Substitutions in a minibinder against a gammaproteobacterial nucleotidyltransferase

Target nucleotidyltransferase: MNRDIRWKQRFDNYKKSVSYLQAEAEKYADTDIDVIKKGIIQSFEITHELAWKLMQDILKWEGEVDIYGSKTASRLAFNRGLITQGEVWLEMIKSRNITVHTDDETILTEEFNKIIKAYLPLFIEFEQRVETLCQTLD

Starting binder: MTKKEKQIVYDFLKDSLQGYFAFHPEIFEEDPDLKKFQLPSFSKEELKEVLKDQPEEKKKELLELFDKAEKILNQ

Computed backbone of the complex, before any changes:
Amino acid sequence: MNRDIRWKQRFDNYKKSVSYLQAEAEKYADTDIDVIKKGIIQSFEITHELAWKLMQDILKWEGEVDIYGSKTASRLAFNRGLITQGEVWLEMIKSRNITVHTDDETILTEEFNKIIKAYLPLFIEFEQRVETLCQTLD
Amino acid sequence: MTKKEKQIVYDFLKDSLQGYFAFHPEIFEEDPDLKKFQLPSFSKEELKEVLKDQPEEKKKELLELFDKAEKILNQ
């Protein structure tokens, strides 16, 4: 008996969020303007939230239990082959904790550059992995 | 800021506010956990300051978008 696949709806929102972040990165990668960096950091936070919630949904759909929080979801997703570079995914969690309520220009610039250069490619890679999963379930 | 930089900031703020609308109907129905994020990522005071030297029509347009986004996202 096939169940309705609820995480496909979250995947649609994840794809939109990645596409939006990618467009921002293409337009503004070299910006010196703090309000733009803050906006792109927020877009990253939204995309990461959708990413780990999507991991959680897929893992639960596959029978996992007790997936609490982004760290556990990311570790299990790596072990199950949903993502690569598990250490960088864990760095994203640290990046979110660092950027909460900060106005420090040096910190903002460092986290902004990690998003553009390291995190966005991993979001795209995860998107493609889940797209393949969706196609095999159809 | 230079005139070119002011245009870049205006375009970014407009895109950002419109991005909230592109996500809101679908995202909040499916992912209410996103309500915990501060959206928009800037305050109304920050928006006013960044727009202070823009034409009044552009200021009015973006302030109206901000108010609409904030009302939707805070309900």
């Amino acid at each position: 008996m096939n169940r309705d696949i609820r995480w496909k709806q979250r995947f649609d929102n994840y794809k939109k969020s990645v596409s939006y972040l990618q467009a921002e990165a293409e337009k503004y990668a070299d910006t010196d303007i703090d309000v733009i960096k803050k906006g792109i950091i927020q877009s990253f936070e939204i995309t990461h939230e959708l990413a780990w919630k999507l991991m959680q949904d897929i893992l639960k759909w596959e029978g996992e239990v007790d997936i609490y929080g982004s760290k556990t979801a990311s570790r299990l997703a790596f072990n199950r082959g949903l993502i690569t570079q598990g250490e960088v995914w864990l760095e994203m969690i640290k990046s979110r904790n660092i950027t909460v309520h900060t106005d420090d220009e040096t910190i903002l610039t460092e986290e902004f550059n990690k998003i553009i250069k390291a995190y966005l490619p991993l979001f795209i890679e995860f998107e493609q992995r889940v797209e393949t999963l969706c196609q095999t379930l159809d | 800021m230079t005139k070119k930089e002011k245009q870049i900031v205006y375009d970014f703020l407009k895109d950002s506010l419109q991005g909230y609308f592109a996500f809101h109907p679908e995202i909040f129905e499916e992912d209410p956990d996103l309500k915990k994020f501060q959206l928009p990522s800037f305050s109304k005071e920050e928006l006013k300051e960044v727009l202070k030297d823009q034409p009044e029509e552009k200021k009015k347009e973006l302030l109206e978008l901000f108010d609409k986004a904030e009302k939707i996202l805070n309900q």

The target's site is mostly helical. Its nonpolar surface includes Tyr28, Ile33, Ile36, Ile46 and Leu50, alongside polar residues such as Arg10, Asn13, Glu49 and Arg96. All structures and binding effects here are predicted rather than measured.

Each mutant is made from, and compared with, the best design so far, called the template. Substitutions are always in the binder.

1. Problem: Binder Ile8, in the first helix, rests against target Tyr28. What does Ile8Glu do? Solution: It is predicted to be beneficial and is kept. Glu8 retains that contact and reaches target Ile33 and Ile36, perhaps because its longer chain can pack while leaving the charge exposed.

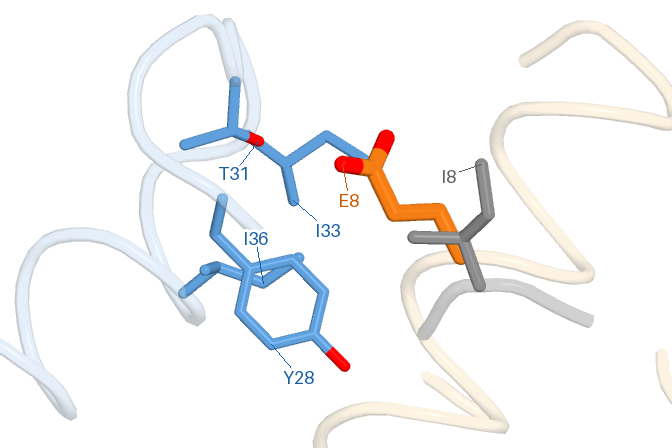
Ile8Glu, with the old side chain gray, the new one orange, and target Tyr28, Thr31, Ile33 and Ile36 blue. Only one of the repeated predictions is pictured each time, with dashes for its possible hydrogen bonds; the text goes by what most predictions agree on, which may be fewer bonds.

2. Problem: In the same helix, binder Tyr20 has no steady partner, His24 leans on target Lys16, and Glu26 forms a salt bridge with that lysine. How does Tyr20Phe+His24Phe+Glu26Ser fare? Solution: The modelled interface improves, giving a new template. Phe20 remains unengaged, Phe24 meets target Tyr20 and Ile46, and Ser26 grazes target Asn13 and Lys16. Added hydrophobic packing may help, but no substitution can be credited alone.

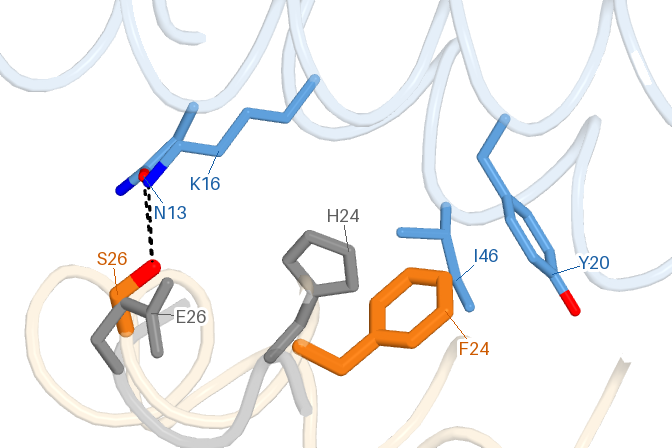
Glu26Ser and His24Phe with target Asn13, Lys16, Tyr20 and Ile46.

3. Problem: Binder Phe12 sits against target Tyr28, Ile36, Gly39 and Ile40, while Ser26 brushes target Asn13 and Lys16. What follows from Phe12Ile+Ser26Asp? Solution: The pair is predicted to be strongly deleterious and is dropped. The binder can no longer be placed reliably. Losing the well-packed ring is a plausible cause, though Asp26 may contribute.

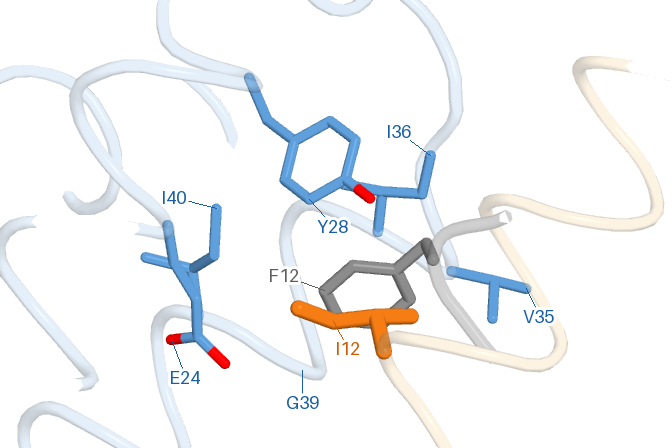
Phe12Ile with target Tyr28, Ile36, Gly39 and Ile40.

4. Problem: Binder Phe37, in a loop, contacts target Glu45, Ile46 and Glu49. What does Phe37Tyr change? Solution: It is predicted to be neutral, so the template stands. Tyr37 hydrogen-bonds to target Arg96 and makes a backbone hydrogen bond with target Gln42. Losses elsewhere, including binder Leu39's packing against target Ile46, may offset these gains.

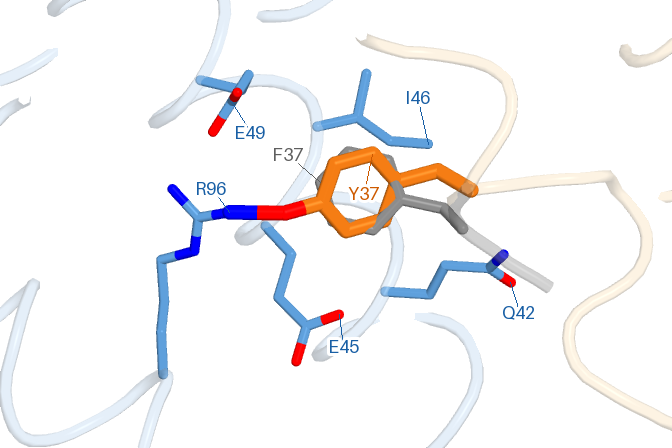
Phe37Tyr with target Gln42, Glu45, Ile46, Glu49 and Arg96.

5. Problem: Binder Glu30, ending the first helix, skims target Gln9 and Asn13, and Phe37 lies on target Glu45, Ile46 and Glu49. What about Glu30Asp+Phe37Tyr? Solution: Expected binding is about the same, and neither is adopted. Asp30 hydrogen-bonds to both amides and Tyr37 to target Arg96. The lost salt bridge between binder Lys36 and target Glu49 may help cancel the benefit.

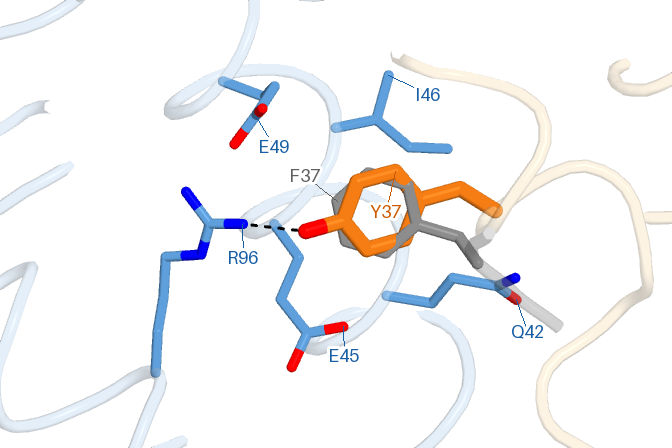
Phe37Tyr beside target Gln42, Ile46, Glu49 and Arg96.

6. Problem: Binder Asp11 lightly touches target Tyr28, while loop residue Asp31 forms salt bridges with target Arg10 and Lys53. How does Asp11Phe+Asp31Asn compare? Solution: The modelled interface deteriorates sharply, and the template stays. Phe11 finds no lasting partner, and Asn31 only hydrogen-bonds to target Arg10. Removing a charge facing basic residues is probably costly, although either substitution could be responsible.

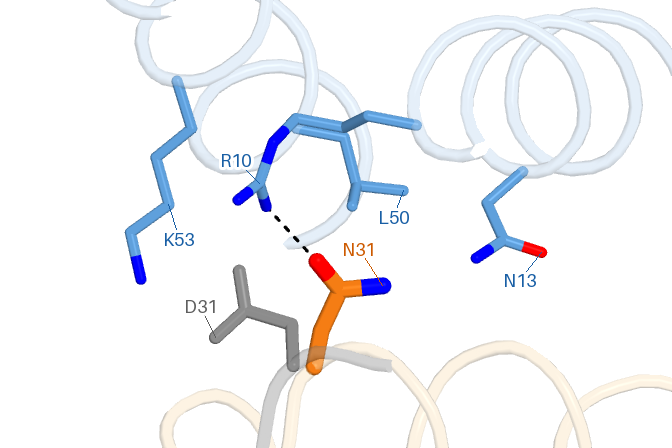
Asp31Asn with target Arg10, Asn13, Leu50 and Lys53.

7. Problem: Binder Glu30 makes only glancing contact with target Gln9 and Asn13. What does Glu30Asp do alone? Solution: It is predicted to be neutral and is not adopted. The shorter side chain hydrogen-bonds to both residues, but these bonds may do little more than replace bonds to water.

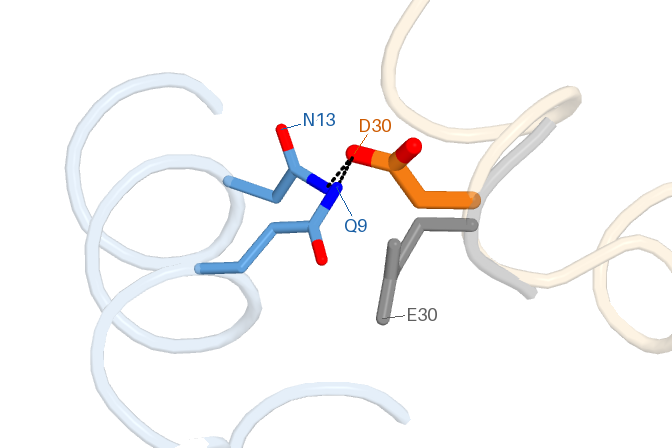
Glu30Asp with target Gln9 and Asn13.

8. Problem: Binder Phe24 presses on target Tyr20 and Ile46, and Leu34, in the second helix, on target Glu49 and Leu50. What comes of Phe24Ala+Leu34Ala? Solution: This mutant is expected to be a weaker binder and is set aside. The binder shifts, with Ala24 disengaged and Ala34 just reaching target Ile93 and Asn97. Methyl groups presumably cannot supply the packing that holds the template in position.

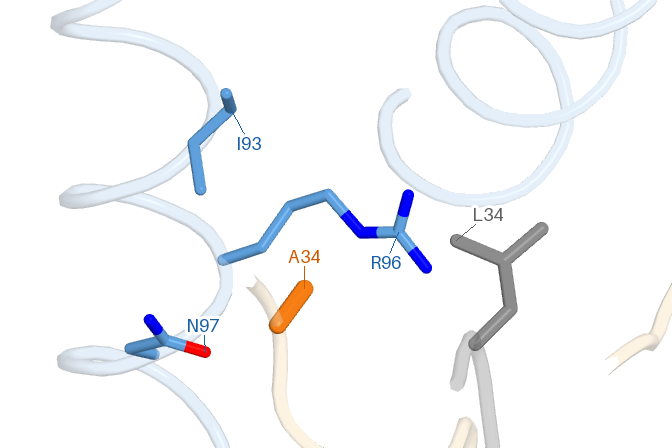
Leu34Ala, with the old binder overlaid on the new pose, near target Ile93, Arg96 and Asn97.

9. Problem: Binder Lys58, in the fourth helix, has no consistent contact with the target. Does Lys58Glu matter? Solution: Predicted binding is essentially unchanged, and the template remains. Glu58 also lies away from the target, which probably explains why the charge reversal is tolerated.

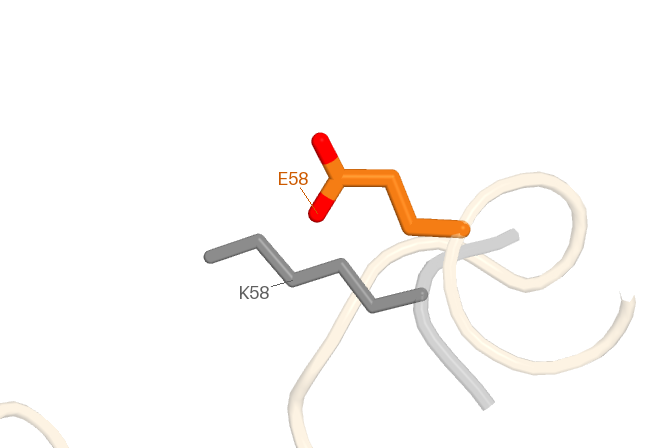
Lys58Glu, with no target residue near enough to draw.

10. Problem: Binder Glu8 lies against target Tyr28, Ile33 and Ile36 and, in this template, hydrogen-bonds to target Thr31. Binder Ile27 contacts target Asn13 and Leu50. What does Glu8Met+Ile27Gln bring? Solution: It is predicted to be highly deleterious and is discarded. Met8 loses target Thr31 and Ile33, while Gln27 loses target Leu50. Both the missing hydrogen bond and the reduced hydrophobic packing may matter.

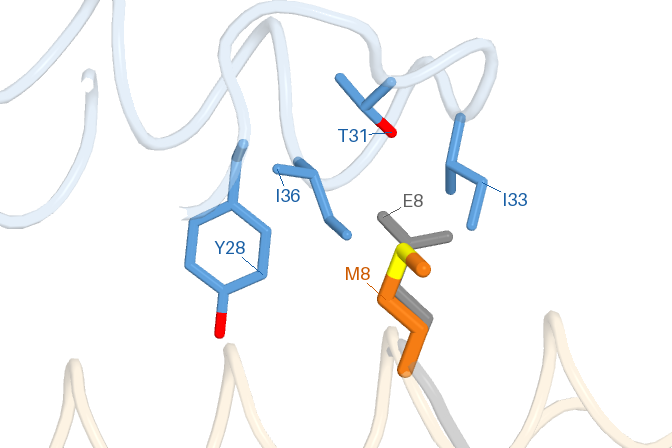
Glu8Met with target Tyr28, Thr31, Ile33 and Ile36.

11. Problem: Binder Phe37 touches target Glu45, Ile46 and Glu49, whereas Lys58 is outside the interface. How does Phe37Tyr+Lys58Glu behave? Solution: The mutant is expected to be a stronger binder and becomes the template. Tyr37 preserves the ring's packing and hydrogen-bonds to target Glu49 and Arg96, while binder Phe28 gains contact with target Ile46. The hydroxyl seems to suit these charged neighbours, but the contacts do not explain why two individually neutral substitutions help together.

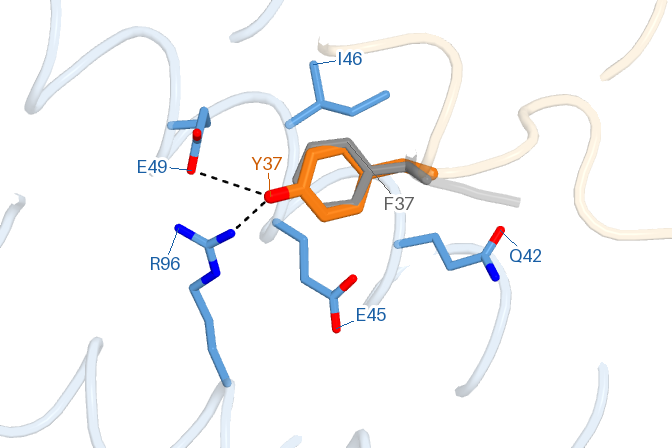
Phe37Tyr among target Glu45, Ile46, Glu49 and Arg96.

12. Problem: Binder Tyr37 rests on target Glu45, Ile46 and Glu49, hydrogen-bonding to Glu49 and Arg96. What happens with Tyr37Trp? Solution: The modelled interface deteriorates, so tyrosine stays. Trp37 keeps target Ile46 but trades the other partners for target Gln42, and binder Phe28 and Leu39 lose Ile46. The bulkier indole probably disturbs the surrounding packing.

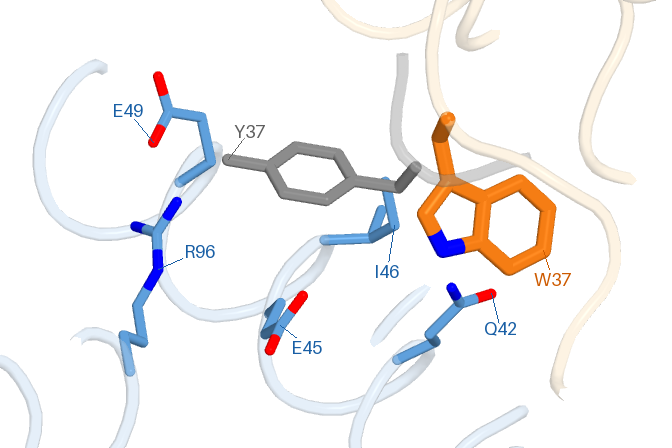
Tyr37Trp with target Gln42, Ile46, Glu49 and Arg96.

13. Problem: Binder Glu30 now leans on target Gln9. What does Glu30Asp do in this template? Solution: It is predicted to be beneficial and is carried forward. Asp30 hydrogen-bonds to target Gln9 and Asn13. The same bonds appear in neutral mutants 5 and 7, so the benefit seems to depend on the background in a way these contacts do not explain.

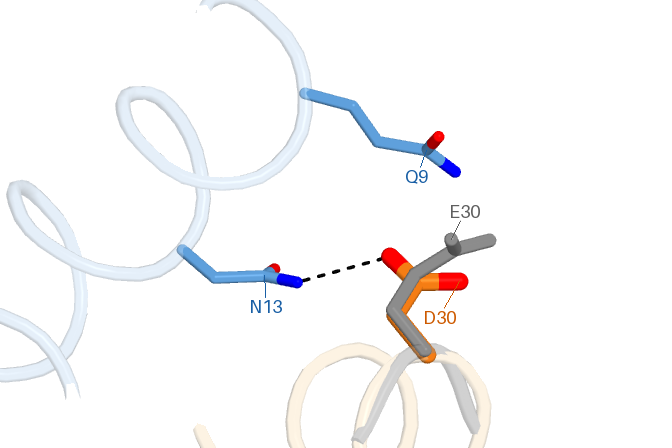
Glu30Asp beside target Gln9 and Asn13.

14. Problem: Binder Phe24 contacts target Tyr20 and Ile46, binder Lys36 now has no steady partner, and binder Tyr37 engages target Glu45, Ile46, Glu49 and Arg96. What results from Phe24Ala+Lys36Tyr+Tyr37Ser? Solution: A much weaker binder is expected, and the template is retained. Ala24 and Tyr36 make no lasting contact, and Ser37 has only a backbone hydrogen bond with target Gln42. Removing the interface rings is the likely cause, though the individual effects cannot be separated.

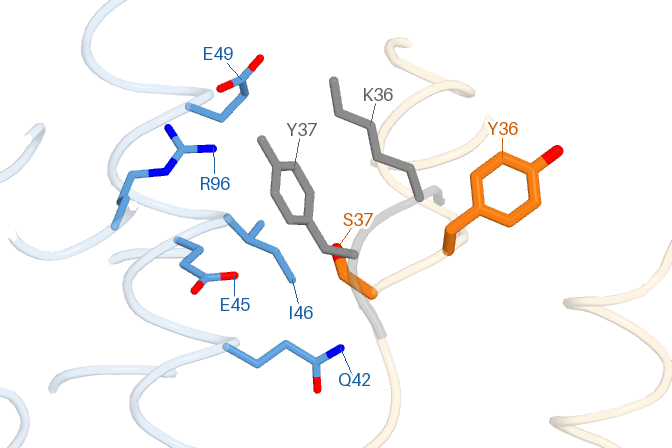
Tyr37Ser and Lys36Tyr with target Gln42, Ile46, Glu49 and Arg96.

15. Problem: Binder Phe23, in the first helix, lies against target Lys16 and Tyr20. How does Phe23Gln fare? Solution: The modelled interface deteriorates greatly, so phenylalanine stays. Gln23 disengages and neighbouring contacts rearrange, with binder Phe24 leaving target Ile46. An amide apparently cannot replace a ring against the tyrosine and the lysine's hydrocarbon stem.

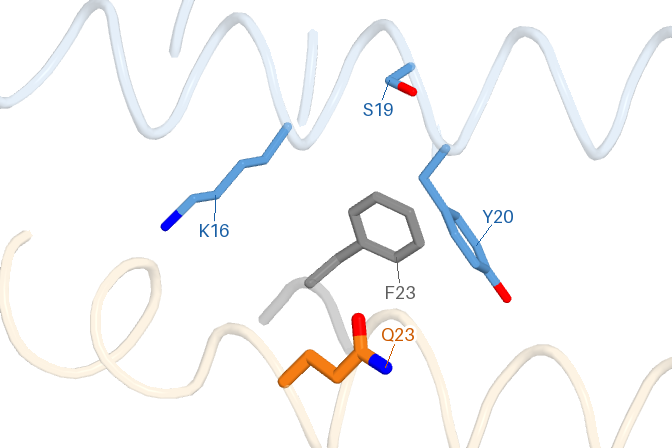
Phe23Gln with target Lys16, Ser19 and Tyr20.

16. Problem: Binder Phe12 contacts target Tyr28, Ile36 and Gly39, with a backbone hydrogen bond to Tyr28. What does Phe12Met do? Solution: It is predicted to be severely deleterious and is rejected. No reliable binding arrangement emerges, as in mutant 3. Methionine and isoleucine are both hydrophobic, so this position probably needs the ring's size and flat shape.

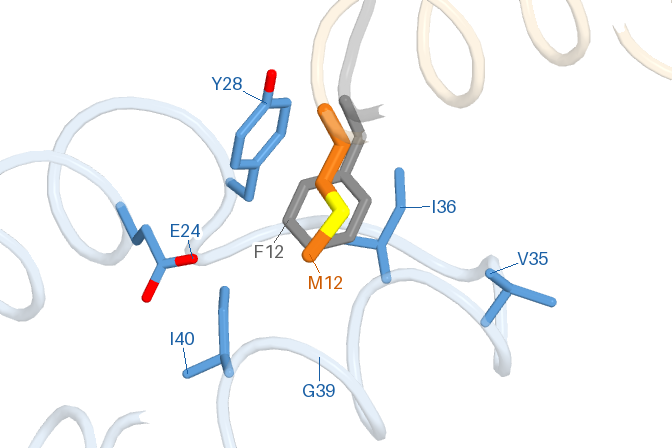
Phe12Met with target Tyr28, Ile36, Gly39 and Ile40.

The best design is mutant 13, carrying Ile8Glu+Tyr20Phe+His24Phe+Glu26Ser+Glu30Asp+Phe37Tyr+Lys58Glu. It is expected to be a far stronger binder than the start, and its interface is modelled with confidence.

Final binder: MTKKEKQEVYDFLKDSLQGFFAFFPSIFEDDPDLKKYQLPSFSKEELKEVLKDQPEEEKKELLELFDKAEKILNQ

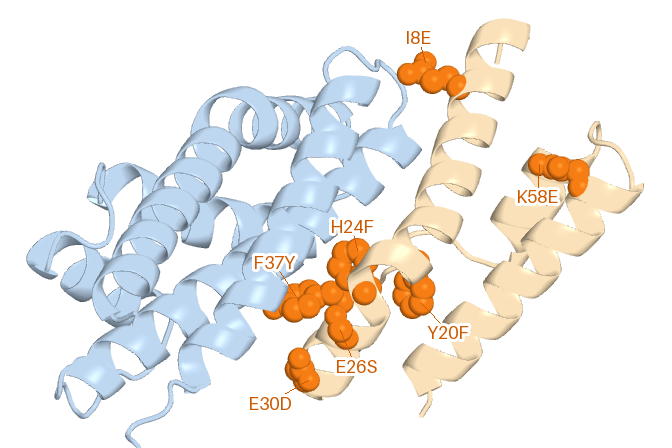
The final complex, with the target pale blue, the binder pale orange and side chains that differ from the start as orange spheres.

Against this target, the predictions favor an aromatic face on the binder's first helix: Phe12 against target Tyr28, Ile36 and Gly39, and Phe23 and Phe24 around target Tyr20. Single substitutions support Phe12 and Phe23, whereas the evidence for Phe24, and for hydrophobic Ile27 and Leu34 against target Leu50, comes from combined changes. At binder position 37 they favor tyrosine, reaching target Glu49 and Arg96, though its gain over phenylalanine appears only alongside binder Glu58.

Around this core, they favor acidic binder residues: Glu8 near target Thr31, probably Asp31 near target Arg10 and, depending on the background, Asp30 near target Gln9 and Asn13. They disfavor replacing the interface rings with small, polar or flexible side chains, and enlarging position 37 to tryptophan. Extra hydrogen bonds alone do not reliably improve predicted binding.